# Designing a minibinder against PAF acetylhydrolase IB subunit alpha1

The target is human platelet-activating factor acetylhydrolase IB subunit alpha1. Its site consists mostly of loops, with some helical segments, and mixes charged, polar and hydrophobic side chains.

Target sequence: SGEENPASKPTPVQDVQGDGRWMSLHHRFVADSKDKEPEVVFIGDSLVQLMHQCEIWRELFSPLHALNFGIGGDGTQHVLWRLENGELEHIRPKIVVVWVGTNNHGHTAEQVTGGIKAIVQLVNERQPQARVVVLGLLPRGQHPNPLREKNRQVNELVRAALAGHPRAHFLDADPGFVHSDGTISHHDMYDYLHLSRLGYTPVCRALHSLLLRLLAQDQGQGAPLLEPAP

Starting 73-residue minibinder: GPLTEDQALLFVQQIRSYDPVRLSRKLQEGESADDFDVDAILRDASSVLQGLSPEQIEAVRKMFIRVLREFFQ

Backbone model:
């Protein structure tokens, strides 16, 4: 159609509860961006936000001077808005990690992919020296369901879109959360969407390994890796 | 018609008071599923539940209780 993609249109969250919580978090992240000099910035939804609550964050990402701009419930359009409205304005990170799209309810896989691509483009424009790492969406739901297929399709489309990109990298960090009987265990995802501490471990270790490689490349060792991680 | 379990779970996950950061903190504080006033939470979530029949809202309520119990087990 000739309609704009809502997933790629920067949009603030509608404050239906009237408590200003989303905007307060955003303003806190803008303030952090003015106060700190991070090398790595994470942005996304509750999967990013909860990662900061885990001890593994302190073990793996704090030593990389990482900031966490996760806000639960966010879709691609909300991340776009926050990046356009100050969360990148005062910092010059080496890497921006983006993990968002599972909450884009009512959007097609193509629309979500468009939103993720718009985020990558915005980061490349605002932070041309930074690399963007896009984490693949995880399966969700206790049993097989259409959201798993939608997320799989988004991952395939994003992987293809970033193939050969000089400054953007796709990482599928799913260690195999869907078991052979088609189920996800609550030990890995306590509500079949959000990761437990056990579930975060393999995801964070895979991400950490990629971040170390990319940071090493930026220390003047040339350009040994030009493609997204698998 | 009634919601499937996956549909009810999707509504639960969109309820604002269903906040994984809040749940994680309550677990660390030793609270349980029984500490949640699910009926009050659903009344406050009217925008998420707009258009659902009473039968459908009951399905969301049952799923919310189930998810909380699984989280705190």
């Amino acid at each position: 159609s000739g309609e704009e993609n809502p997933a790629s249109k920067p949009t603030p969250v509608q404050d239906v509860q009237g408590d200003g919580r989303w905007m307060s978090l955003h303003h806190r992240f803008v303030a952090d961006s003015k106060d700190k000099e991070p090398e790595v910035v994470f942005i996304g939804d509750s999967l990013v936000q909860l990662m900061h609550q885990c001890e593994i964050w302190r073990e793996l990402f704090s030593p990389l001077h990482a900031l966490n701009f996760g806000i639960g419930g966010d879709g691609t359009q909300h991340v776009l808005w926050r990046l356009e409205n100050g969360e990148l304005e005062h910092i010059r990170p080496k890497i921006v990690v983006v993990w968002v799209g599972t909450n884009n309810h009512g959007h097609t896989a193509e629309q979500v992919t468009g939103g993720i691509k718009a985020i990558v483009q915005l980061v490349n424009e605002r932070q041309p020296q930074a690399r963007v790492v896009v984490l693949g969406l995880l399966p969700r739901g206790q049993h097989p369901n259409p959201l798993r297929e939608k997320n799989r399709q988004v991952n395939e489309l994003v992987r293809a879109a970033l193939a050969g990109h000089p400054r953007a990298h796709f990482l599928d960090a799913d260690p195999g959360f869907v078991h052979s009987d088609g189920t996800i265990s609550h030990h890995d995802m306590y509500d079949y969407l959000h990761l437990s501490r056990l579930g975060y471990t393999p995801v964070c270790r895979a991400l950490h390994s990629l971040l170390l490689r990319l940071l090493a490349q930026d220390q003047g060792q040339g350009a040994p890796l030009l493609e997204p991680a698998p | 018609g009634p919601l499937t379990e996956d549909q009810a779970l999707l509504f639960v996950q969109q309820i604002r008071s269903y906040d994984p950061v809040r749940l994680s903190r309550k677990l660390q504080e030793g609270e349980s599923a029984d500490d949640f006033d699910v009926d009050a939470i659903l009344r406050d979530a009217s925008s998420v539940l707009q258009g659902l029949s009473p039968e459908q809202i009951e399905a969301v309520r049952k799923m919310f209780i189930r998810v909380l119990r699984e989280f705190f087990q």

All structures and outcomes here come from computation, not from laboratory measurement. Each mutant is made from, and compared with, the incumbent, the best design so far. Residues belong to the binder unless marked as the target's.

## Helices 1 and 2

Mutant 1. The starting design has no reliable placement on the target, so its contacts are unknown. What do R16Y in helix 1 and Q28D in helix 2 do?

Prediction: Modelled affinity rises sharply, and both edits enter the incumbent. Tyr16 rests against target Tyr190 and Asp191, while Asp28 forms a salt bridge with target Arg197. Aromatic packing, charge pairing or both may anchor the binder.

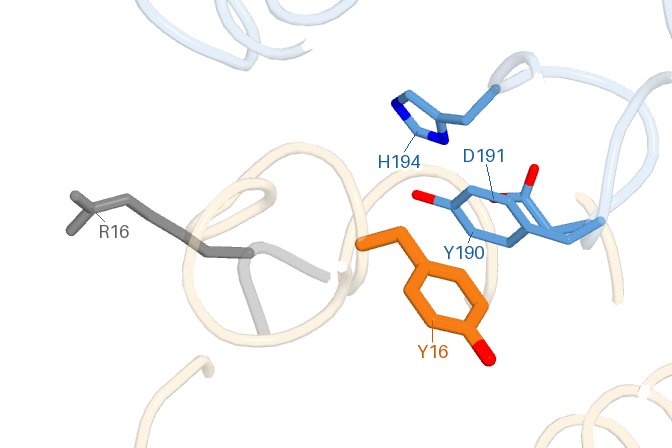
R16Y near target Tyr190, Asp191 and His194, with the old binder overlaid on the new pose, the old side chain gray, the new one orange and target residues blue. In every panel, a dashed line is a polar contact in that particular model; a bond that most other predictions lack is treated as absent in the text.

Mutant 2. Tyr18 in helix 1 hydrogen-bonds to target Gln17 and Asp19 and lies against target Arg21. How does Y18L fare?

Prediction: The edit is expected to be slightly harmful and is dropped. Leu18 makes only a backbone hydrogen bond to target Arg21. The likely cost is tyrosine's polar contacts, which a hydrocarbon side chain cannot replace.

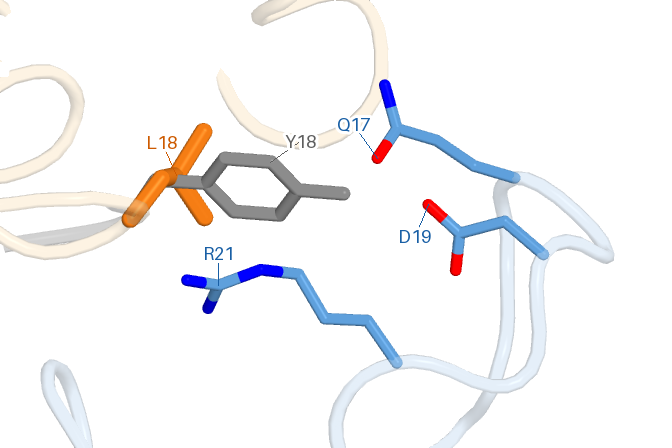
Y18L beside target Gln17, Asp19 and Arg21.

## Contacts across the four helices

Mutant 3. Val67 in helix 4 sits against target Asp191. What follows from V67M?

Prediction: Computed affinity falls steeply, so valine stays. The binder no longer has a dependable placement, perhaps because the longer methionine does not fit the space that valine fills.

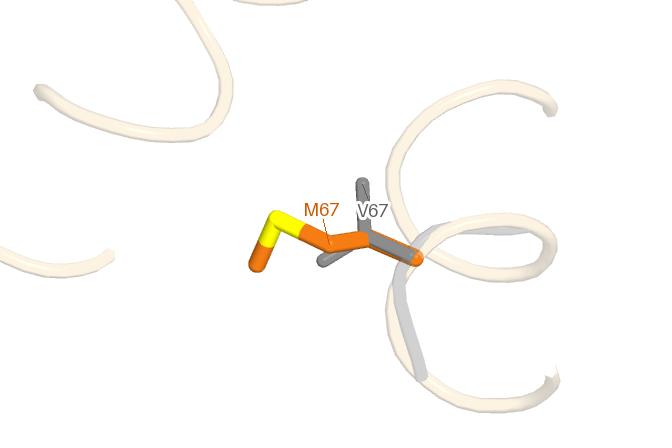
V67M, with the old binder overlaid on the new pose.

Mutant 4. Tyr16 contacts target Tyr190 and Asp191, and Val21 in helix 2 meets target Gln49 and Gln53. What happens with Y16R and V21D?

Prediction: The pair is predicted to be strongly deleterious and is discarded. How the binder docks becomes uncertain. Losing the aromatic ring, pressing a carboxylate into a packed spot, or both could be responsible.

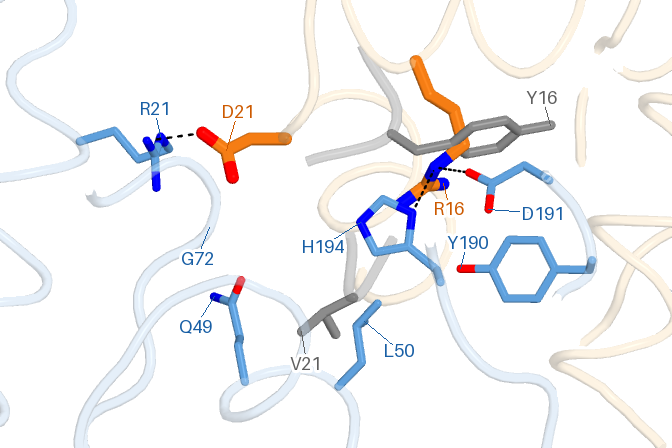
Y16R and V21D among target residues including Gln49, Leu50, Tyr190 and Asp191.

Mutant 5. Arg43 in helix 3 grazes target Gln17. What is the effect of R43S?

Prediction: Expected affinity falls a long way, and arginine is retained. No trustworthy binding arrangement remains, which so light a contact does not explain.

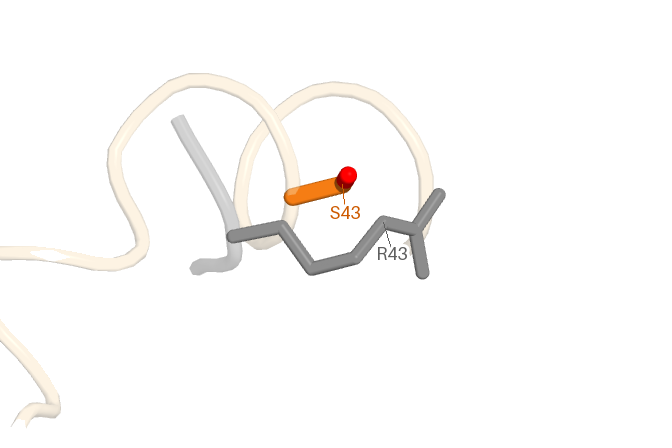
Close-up of R43S.

Mutant 6. In helix 1, Leu9 leans on target Tyr192, while Tyr18 engages target Gln17, Asp19 and Arg21. How do L9H and Y18S fare together?

Prediction: They are predicted to be very harmful, and neither is kept. The binder cannot be placed reliably. Replacing Tyr18 with leucine cost little, so the cause may be the more polar His9, the small size of Ser18, or their combination.

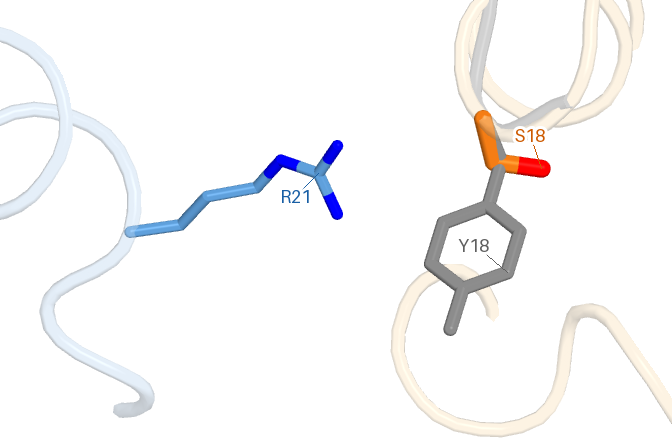
Y18S near target Arg21, with the old binder overlaid on the new pose.

## Around target His194 and Tyr190

Mutant 7. Ser17 in helix 1 hydrogen-bonds to target His194, Asp28 pairs with target Arg197, and Phe71 in helix 4 touches target Tyr190. What do S17D, D28Q and F71H do?

Prediction: Modelled affinity rises, making this mutant the incumbent. Asp17 hydrogen-bonds to target Ser46 and His194 and nestles against target Gly72 and Gly73. Gln28 gives up the salt bridge and only brushes target Gln53, while His71 keeps the contact with target Tyr190. The richer bonding of Asp17 is a plausible cause, though no edit is isolated.

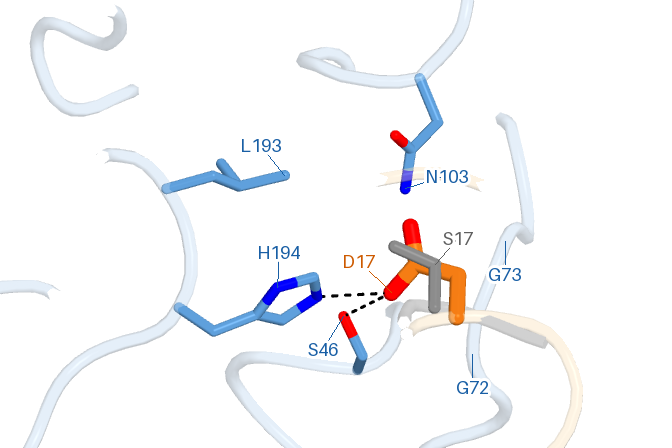
S17D with target residues including Ser46, Gly73, Asn103 and His194.

Mutant 8. The binder's loop residue Asp19 skims target Arg21. In helix 2, Arg25 just reaches target Gln53 and Leu27 rests on target Tyr190. What comes of D19Q, R25S and L27V?

Prediction: The set is predicted to be neutral, and the incumbent stands. Gln19 and Ser25 make no lasting contact, while Val27 still meets target Tyr190. The two lost contacts probably contributed little.

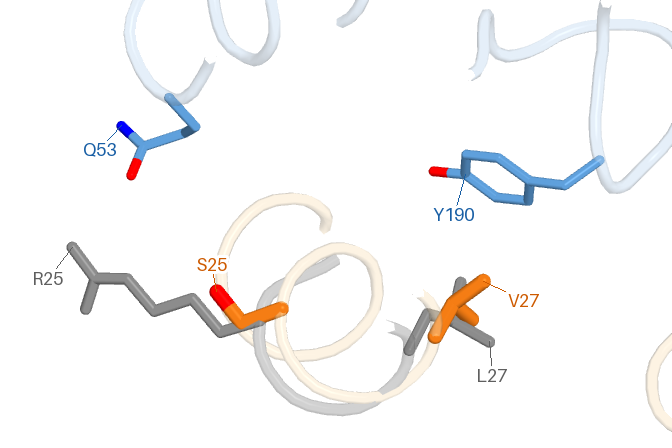
L27V and R25S near target Gln53 and Tyr190.

Mutant 9. Gln13 in helix 1 hydrogen-bonds to target Arg140 and the backbone of target Asp191, and lies against target Leu193. What does Q13L do?

Prediction: Computed affinity falls sharply, so glutamine remains. The mutant finds no dependable position on the target. Leucine is similar in size but cannot form those bonds, and probably leaves polar target groups without partners.

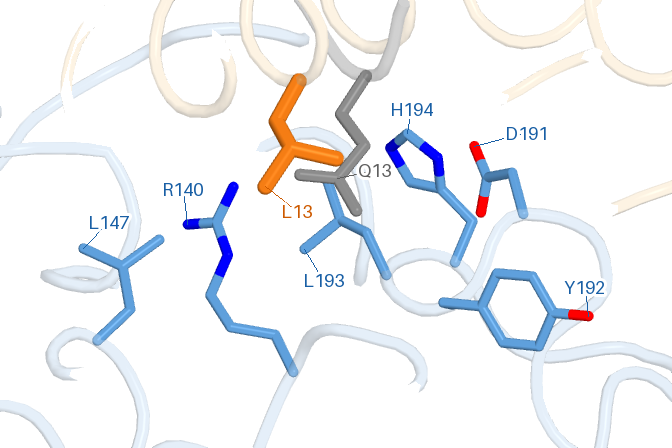
Q13L amid target residues including Arg140, Asp191, Tyr192 and Leu193.

Mutant 10. In the incumbent, Tyr16 now lies against target Leu50 and His194. How does Y16F, which removes its hydroxyl, fare?

Prediction: The edit is expected to be slightly beneficial and is carried forward. Phe16 settles against target Tyr190 and Asp191. Gln13 gains a hydrogen bond to the backbone of target Tyr192, and Asp17 gains one to target Asn103. The ring seems to be what matters, and without the hydroxyl helix 1 may seat a little better.

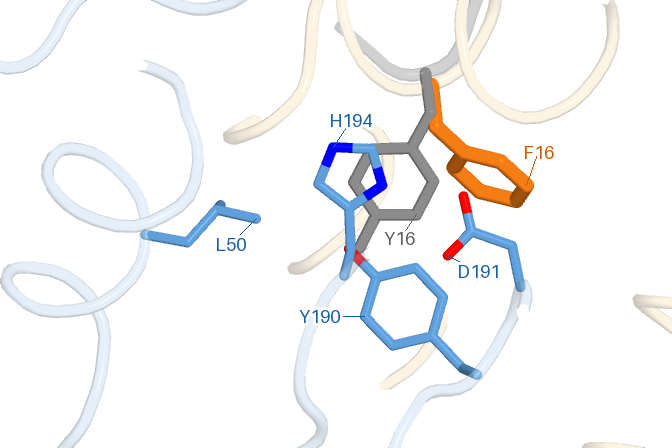
Y16F with target Leu50, Tyr190, Asp191 and His194.

Mutant 11. Ser24 in helix 2 lightly contacts target Leu50 and Tyr190, and His71 now brushes target His186 and Tyr190. What follows from S24L and H71R?

Prediction: Modelled affinity holds about level, and neither edit is adopted. Leu24 fits against target Leu50 and Tyr190, while Arg71 stays marginal. Asp17 loses its bond to target Asn103, which may offset the added packing.

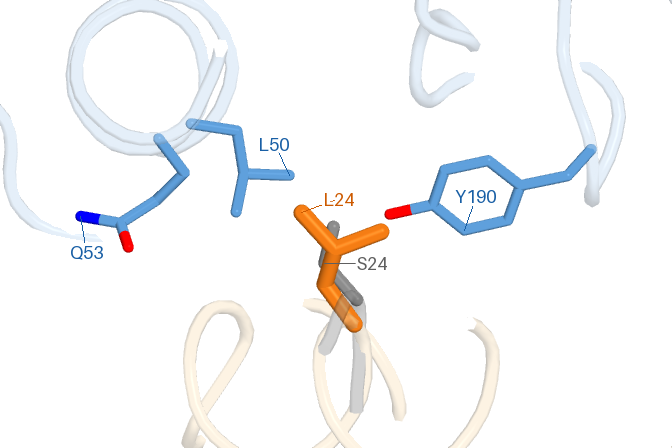
S24L near target Leu50, Gln53 and Tyr190.

## The end of helix 1 and the face of helix 2

Mutant 12. Tyr18 still hydrogen-bonds to target Gln17 and Asp19. What is the effect of Y18R?

Prediction: The edit is predicted to be harmless but brings no gain, so tyrosine stays. Arg18 touches target Gln17, forms a salt bridge with target Asp19 and makes a backbone hydrogen bond to target Arg21. Repulsion from that arginine may cancel some benefit. Unlike leucine, Arg18 preserves a polar link to target Asp19.

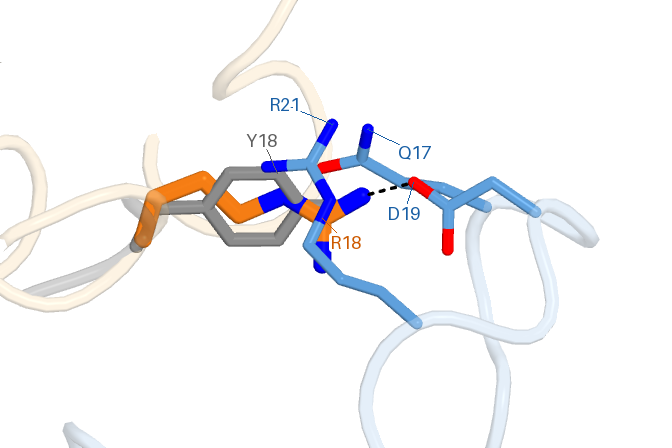
Y18R beside target Gln17, Asp19 and Arg21.

Mutant 13. Leu27 rests on target Tyr190. What does L27V do alone?

Prediction: Computed affinity hardly moves, leaving the incumbent in place. Val27 reaches the same ring, suggesting that either aliphatic side chain is enough.

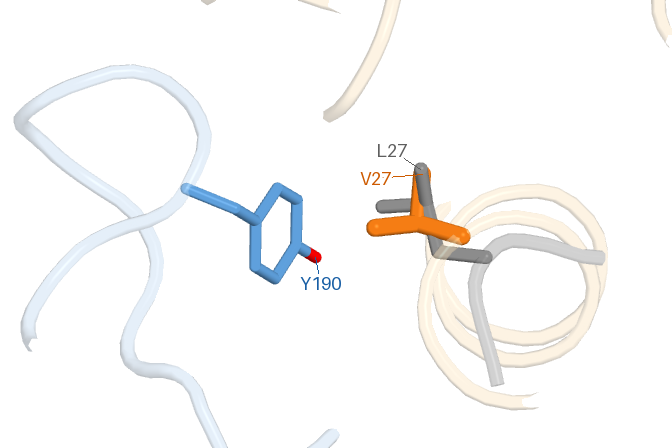
L27V next to target Tyr190.

Mutant 14. Asp17 hydrogen-bonds to target Ser46, Asn103 and His194, while His71 grazes target His186 and Tyr190. What happens with D17S and H71P?

Prediction: The pair is expected to be strongly deleterious and is rejected. Ser17 keeps only the bond to target His194. Pro71 skims target His186, and neighbouring Glu70 loses its backbone hydrogen bond to that residue. Both the thinner polar network and a proline distorting helix 4 could contribute.

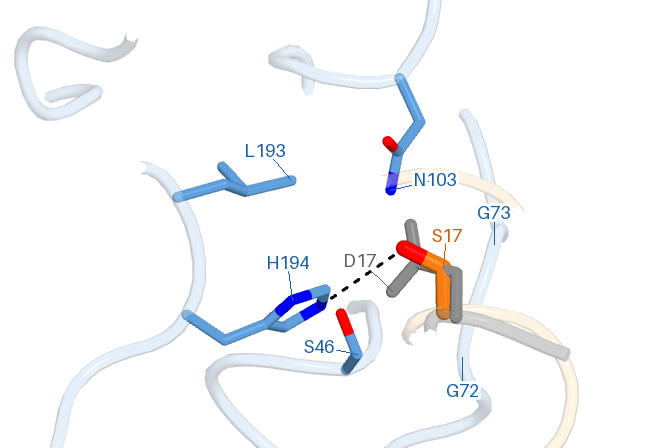
D17S with target residues including Ser46, Asn103 and His194.

Mutant 15. Ser24 brushes target Leu50 and Tyr190, and Gln28 just reaches target Gln53 and Arg197. How do S24A and Q28E fare?

Prediction: These edits are predicted to be neutral and are not kept. Ala24 remains in light contact, and Glu28 forms a salt bridge with target Arg197, while Arg25 loses a hydrogen bond to target Gln53. The bridge may be worth little, or that loss may balance it.

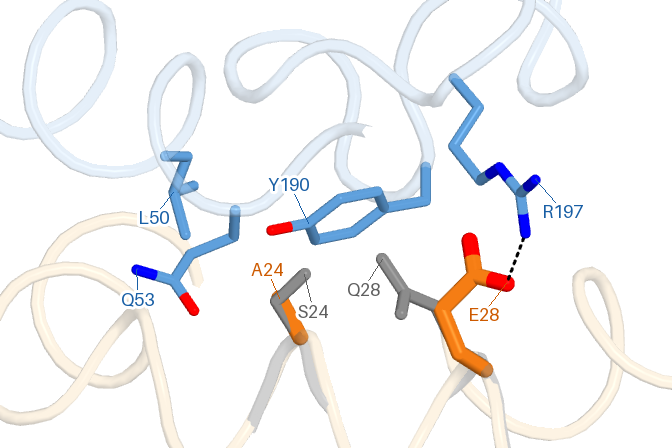
Q28E and S24A near target Leu50, Gln53, Tyr190 and Arg197.

## The whole interface

Mutant 10 is the best design overall, with a confidently modelled interface and predicted affinity far above the start. Its net edits are R16F, S17D and F71H.

Final sequence: GPLTEDQALLFVQQIFDYDPVRLSRKLQEGESADDFDVDAILRDASSVLQGLSPEQIEAVRKMFIRVLREHFQ

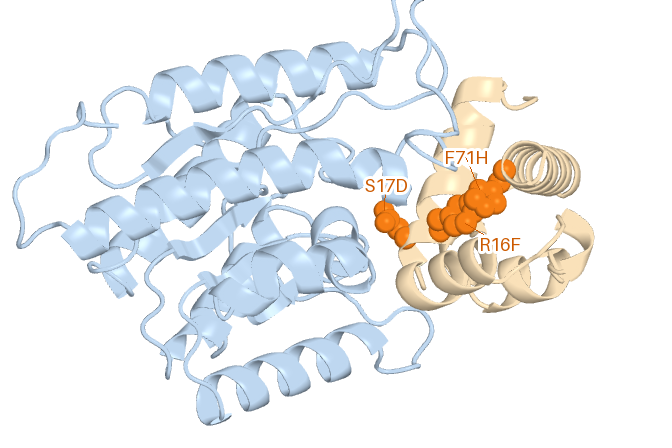
The final complex, with the target pale blue, the binder pale orange and side chains that differ from the start as orange spheres.

The predictions favor an interface built around helix 1. They prefer glutamine at 13 to bond with target Arg140 and the backbone of target Asp191 and Tyr192, and an aromatic ring at 16, with phenylalanine slightly ahead of tyrosine. Aspartate at 17 appears to suit target Ser46, Asn103 and His194, although it was never tested alone. At 18, tyrosine or arginine can reach target Asp19.

Positions 24, 27 and 28 tolerate substitution, and added packing at 24 or a salt bridge at 28 shows no clear benefit of its own. The predictions favor keeping the compact Val67 and, for unclear reasons, Arg43. They argue against Leu13, Ser43 and Met67, and against the pairs Arg16 with Asp21, His9 with Ser18, and Ser17 with Pro71.